Variants of a minibinder against a gammaproteobacterial protein-tyrosine-phosphatase

The starting design is a 63-residue helical minibinder that cannot be placed with confidence on its target, a protein-tyrosine-phosphatase from Gammaproteobacteria. All structures and binding effects described here are computed, and none has been measured.

Target sequence: MAQLHPFTVVSLPNGGRFLFTSCPGTQEASMGDALQTFVKAGASVVVTVLPDEEMASLQVPELGQQVVTNGLQWFQLPVKDNAKPDQAFLALLSGVKSTLISHIQQRETIVIHCRGGSGRTGLIAAVLLLECGYHWDQVKALVQSARPKALTLPQHLNFLNEQYQVGKYAY

Starting binder sequence: SMIDKFEEFFNDPKLRDAQREFTRELMREYEKAKAEGIEMTEDEFLEYTLELFKDFRKRLAKR

A model of the two together, with the target as the first chain:
Amino acid sequence: MAQLHPFTVVSLPNGGRFLFTSCPGTQEASMGDALQTFVKAGASVVVTVLPDEEMASLQVPELGQQVVTNGLQWFQLPVKDNAKPDQAFLALLSGVKSTLISHIQQRETIVIHCRGGSGRTGLIAAVLLLECGYHWDQVKALVQSARPKALTLPQHLNFLNEQYQVGKYAY
Amino acid sequence: SMIDKFEEFFNDPKLRDAQREFTRELMREYEKAKAEGIEMTEDEFLEYTLELFKDFRKRLAKR
């Protein structure tokens, strides 16, 4: 019997969706069953927020290849656990952001995951929505409705303020 | 432009292994620069990234 991989739907104002979830292949479902869960949910894109060394330690070094084998597009935007995104992250983002924005604007379903599917997942979701021009108050509400502890780490909030001038959030 | 080629590279699904390899290399170069006390603005680091990518493309083409 196939095992499902749990996810939380974030319904975007334009009718697109994010699926927030933990790392495929690290829960009860196999890697294949997890990725098929996303396919059957209508996903077209998977965004992985894990560095390669973290994927290796989680025993999922083939994650990106398995995403592609299952017919999904794969993007890696690595952020170290509990860390502020660094300049390498910003450089990588500059290479993929217009394409990711296009997927969002086309109302596609995009999986975003880190290890546990909360802190870094919510951060990257916020980055993408701010790049799309959504207002911070709405971005925060959308992300935290799915992951209440996301967007609470001072280093994550400082990063968002530096890049997007999100302003007066408590810290 | 090199930024256009960088975007094309990261959006090509056939190049996922190469994308991962470059990502790893860039992160190592950032950590090395930080350890050496080299400070760059975001624009300077992006320019550095594109130069590294240009070299990476040459190395990739020779394999």

Each mutant is built on, and compared with, the best design so far, called the working design. All changes are to the binder.

In the presence of L26->R and E42->I, predicted binding to the target appears diminished. The first change puts a charge on helix 2, and the second removes one from helix 3. Neither this mutant nor the start has a reliable placement, so contacts cannot explain the decline. The start remains the working design.

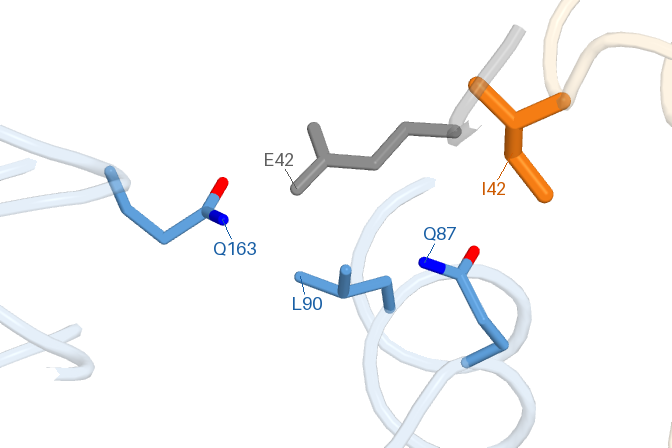
E42->I is shown with target Q87, L90 and Q163, with the old side chain in gray, the new one in orange and target residues in blue. Each close-up shows one of several predicted models, with close polar atoms joined by dashes; some don't hold up in repeat predictions, and the text doesn't count them.

Consider R16->F, in helix 2. Relative to the working design, predicted affinity is greatly raised. The binder now takes up a defined position, with its new ring against target G64, Q65, V68 and W74. This patch probably suits a rigid, nonpolar side chain better than a flexible, charged arginine, giving the binder an anchor. The change is carried forward.

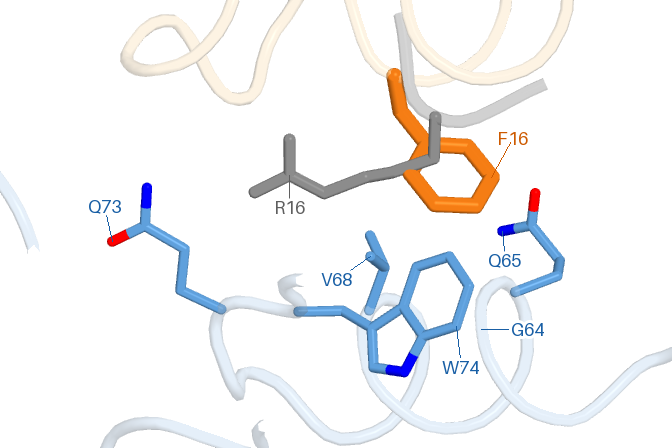
R16->F is shown with target G64, Q65, V68, Q73 and W74.

Taken on its own, R20->K in helix 2 is predicted to disfavor binding. The arginine forms a salt bridge with target D52, hydrogen-bonds to target Q76 and lies against target W74. Lysine keeps only the tryptophan contact. Its charge is the same, so the loss likely reflects the reach and multiple hydrogen-bond donors of arginine, which is retained.

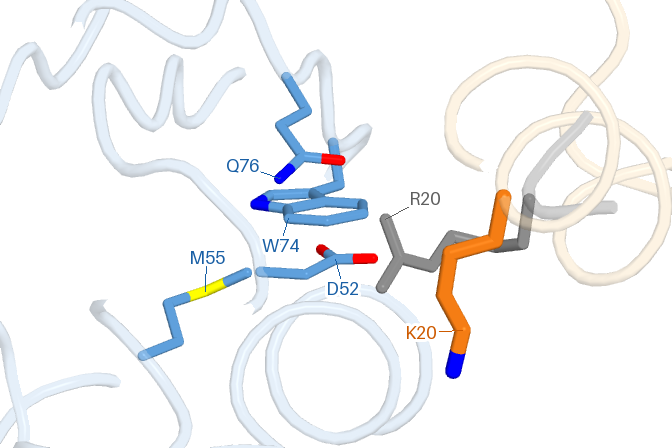
R20->K is shown with target D52, M55, W74 and Q76.

In the presence of E42->N, modelled binding appears enhanced. This helix 3 position still touches target L90, but its hydrogen bond moves from target Q163 to Q87. Binder F10 and L46 also gain contacts with target L92 and A91, respectively. The shorter, neutral amide may let the helices settle closer to the target. The change joins the working design.

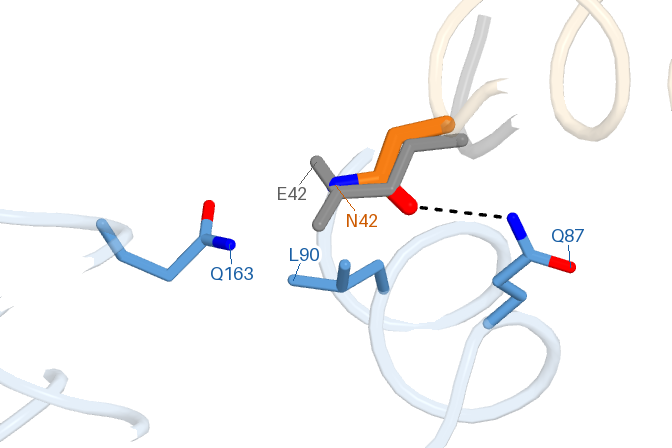
E42->N is shown with target Q87, L90 and Q163.

Consider F6->W, in helix 1. Predicted affinity is neither clearly raised nor lowered. Phenylalanine touches only target G95, whereas the larger indole also reaches A91 and L92. Binder E7 gains a hydrogen bond to target S98, and binder L26 meets target A88. However, binder F10, M27 and F45 lose contact with target L92, P78 and A88, respectively. These shifts may cancel, and the change is not kept.

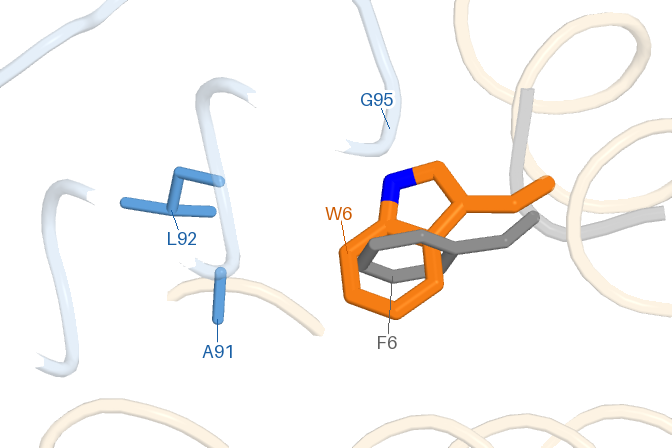
F6->W is shown with target A91, L92 and G95.

On its own, E7->Q in helix 1 appears binding-neutral in the prediction. Both side chains rest against target G95, and glutamine adds a hydrogen bond to the backbone of target S94, while binder L46 loses target A91. A surface hydrogen bond often gains little because it replaces one to water. The glutamate stays.

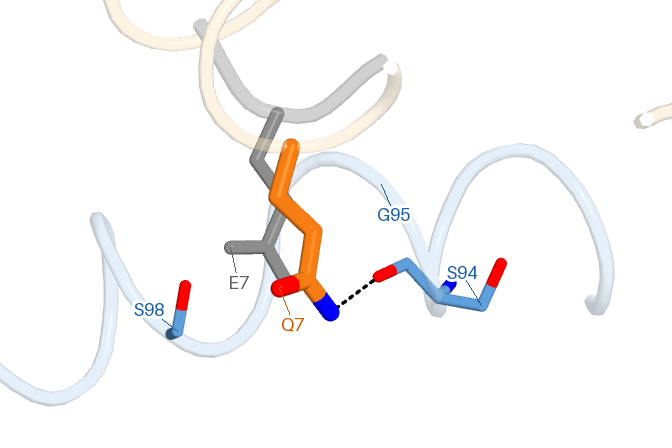
E7->Q is shown with target S94, G95 and S98.

With L26->V and E31->Y both present in helix 2, computed binding appears unaffected. Valine keeps the contact with target L92 and adds target A88, while binder F10 loses target L92. Tyrosine gives up the glutamate's salt bridge to target K80 and lies against that lysine instead, and it replaces a likely repulsion from target D86 with a hydrogen bond. The trade seems even, and neither change is kept.

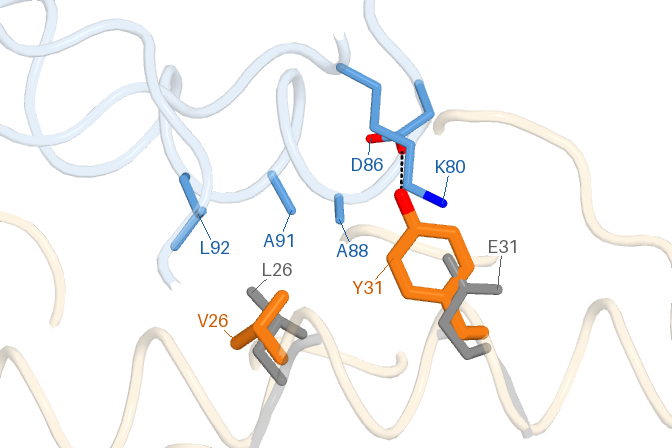
L26->V and E31->Y are shown with target K80, D86, A88, A91 and L92.

Consider F6->W together with E7->H. Relative to the working design, predicted affinity is lowered. Tryptophan again spans target A91, L92 and G95, while histidine exchanges the glutamate's contact with target G95 for a hydrogen bond to target S98. Since F6->W alone is neutral, the cost seems to lie with histidine or with the pairing, though the contacts do not show why. Both changes are dropped.

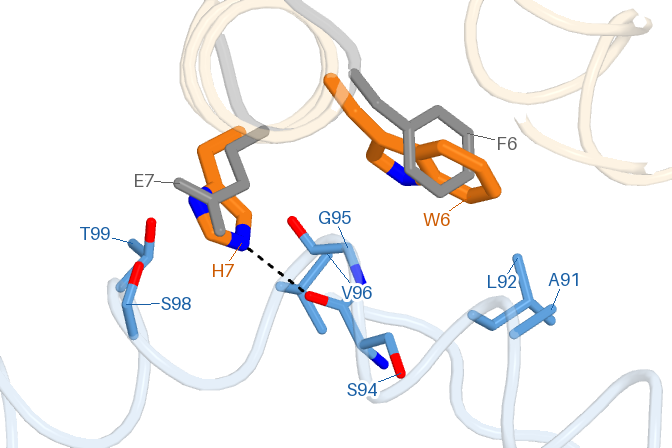
F6->W and E7->H are shown with target A91, L92, S94, G95, V96, S98 and T99.

Taken alone, T49->W in helix 3 is predicted to disfavor binding strongly. Either residue contacts target A91, but with tryptophan, binder N42 no longer rests on target L90 and binder F45 leaves target A91. The indole is probably too large for the space and levers the helix away. Threonine is retained.

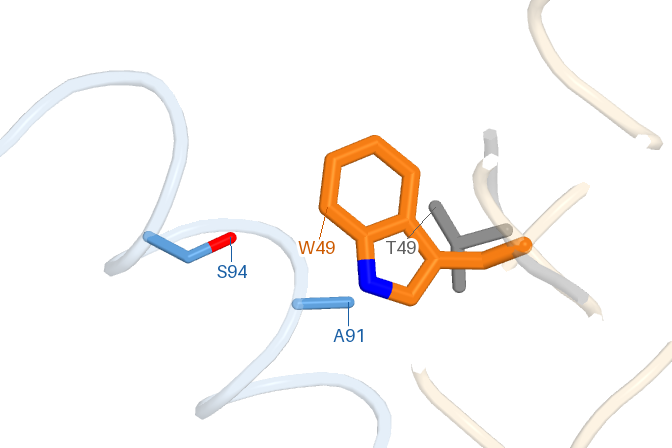
T49->W is shown with target A91 and S94.

In the presence of L26->A and L46->F, modelled binding appears diminished. Alanine loses the leucine's hold on target L92, while phenylalanine in helix 3 touches target A91 and S94 as its predecessor does. Binder M27 also parts from target P78, and binder Y30 from target D86 and Q87. Lost packing or added bulk could each loosen helix 2, and this mutant cannot distinguish them. Neither change is adopted.

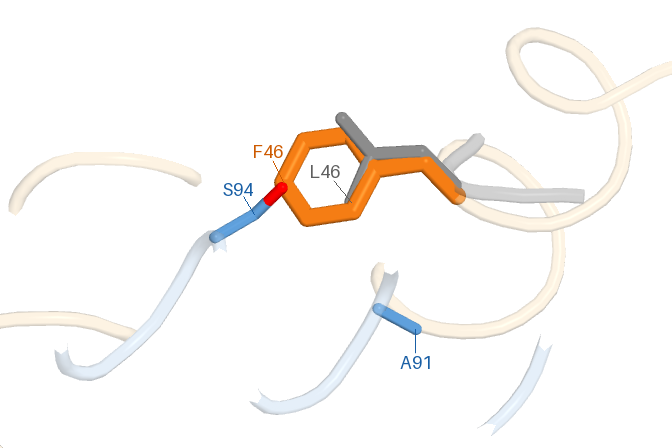
L46->F is shown with target A91 and S94.

Consider I3->F, near the start of helix 1. Expected affinity is about level with that of the working design. The ring lies on target S94, as isoleucine does. Hydrogen bonds appear from binder E7 to target S98 and from binder N11 to the backbone of target G95, without evident benefit. The working design is unchanged.

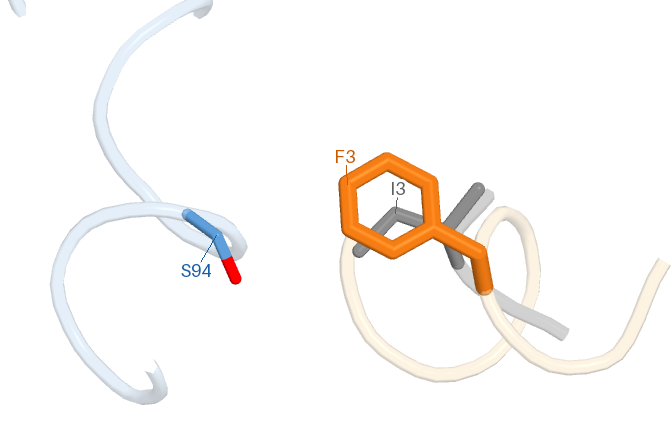
I3->F is shown with target S94.

Taken together, I3->Y and L46->M are predicted to be binding-neutral. Tyrosine keeps the contact with target S94 and adds a hydrogen bond to its backbone, while flexible methionine preserves the leucine's contacts with target A91 and S94. Binder F6 reaches target A91, and binder N11 bonds to the backbone of target G95. Both replacements seem tolerated, but neither is kept.

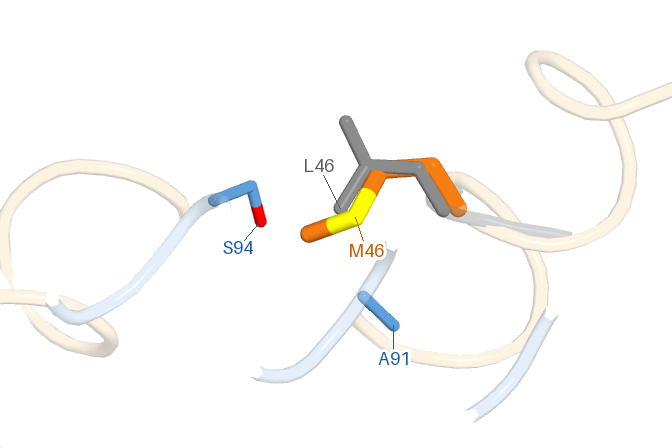
L46->M is shown with target A91 and S94.

In the presence of L26->V alone, predicted binding appears unaffected. Valine again adds target A88 to the existing contact with target L92. Binder E7 bonds to target S98, while binder F10 loses target L92. A smaller branched hydrophobe seems adequate here but no better, so leucine stays.

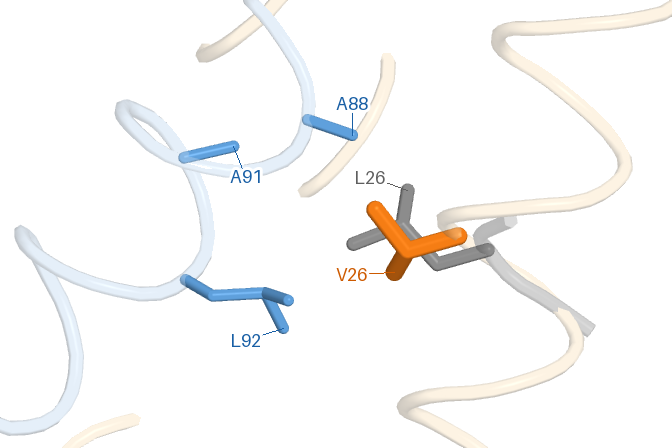
L26->V is shown with target A88, A91 and L92.

Consider R24->G, in helix 2. Computed affinity is neither raised nor lowered appreciably. The salt bridge to target D52 disappears, and glycine makes no lasting contact in its place. That bridge may be dispensable because binder R20 pairs with the same aspartate. The change is not carried forward.

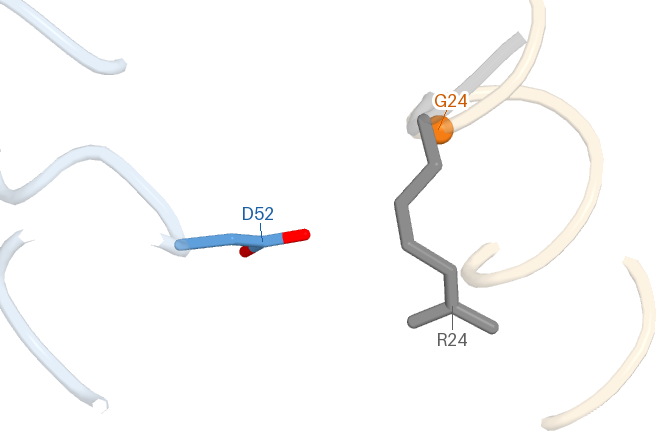
R24->G is shown with target D52.

Taken on its own in the working design that now carries N42, R20->K is predicted to be binding-neutral. Lysine again keeps target W74 and loses the bonds to target D52 and Q76. The contacts do not explain why the same loss is now tolerated, although a better-seated helix 3 may make these bonds less important. Arginine remains.

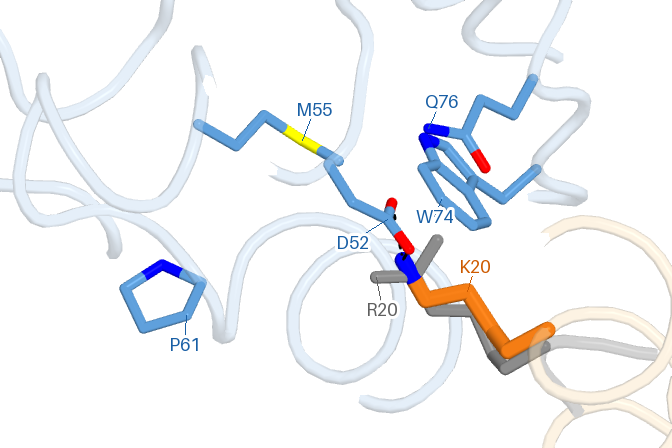
R20->K is shown with target D52, M55, P61, W74 and Q76.

In the presence of I3->F and F10->M, both in helix 1, predicted binding appears enhanced. Position 3 stays on target S94. Where binder F10 rests against target L92 and V96, methionine only grazes those residues and G95. Binder N11 gains contact with target V96 and a hydrogen bond to the target G95 backbone, and binder E7 trades target G95 for a bond to target S98. Because I3->F alone is neutral, the gain seems to need methionine, by itself or with the new ring. Its flexibility may let helix 1 fit more closely. Both changes are kept.

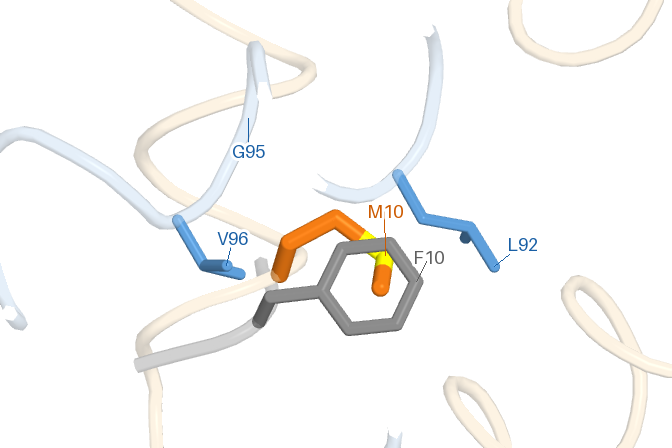
F10->M is shown with target L92, G95 and V96.

This last mutant is the best design overall. It carries I3->F, F10->M, R16->F and E42->N, has a confidently modelled interface and is predicted to bind far better than the start.

Final binder sequence: SMFDKFEEFMNDPKLFDAQREFTRELMREYEKAKAEGIEMTNDEFLEYTLELFKDFRKRLAKR

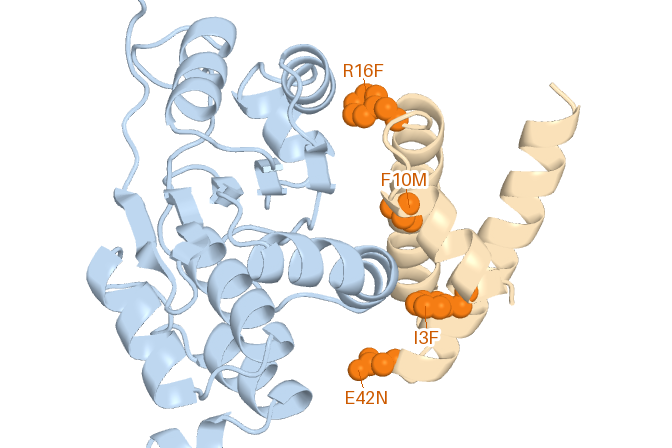
The final complex is shown with the target in pale blue, the binder in pale orange and the side chains that differ from the start as orange spheres.

Against this target, the predictions most favor a phenylalanine at binder position 16, set against target G64, Q65, V68 and W74. They also favor a short neutral amide at position 42, beside target Q87 and L90, and methionine at position 10 when position 3 is phenylalanine. Much of the remaining interface follows the target helix from Q87 to T99, which is contacted by binder F3, F6, E7, N11, T23, L26, M27, Y30, F45, L46 and T49. Of these, N11, T23, M27, Y30 and F45 are never varied, so their roles rest on modelled contacts alone.

The predictions further favor a small side chain at binder position 49, facing target A91, and leucine or valine at 26, facing target L92. Arginine is the safer choice at binder position 20, whereas the salt bridge from 24 appears optional. They argue most strongly against tryptophan at 49, and also against the pairings of binder W6 with H7 and A26 with F46. Extra contacts alone often leave predicted binding unchanged, so a side chain is best judged by how the whole interface accommodates it.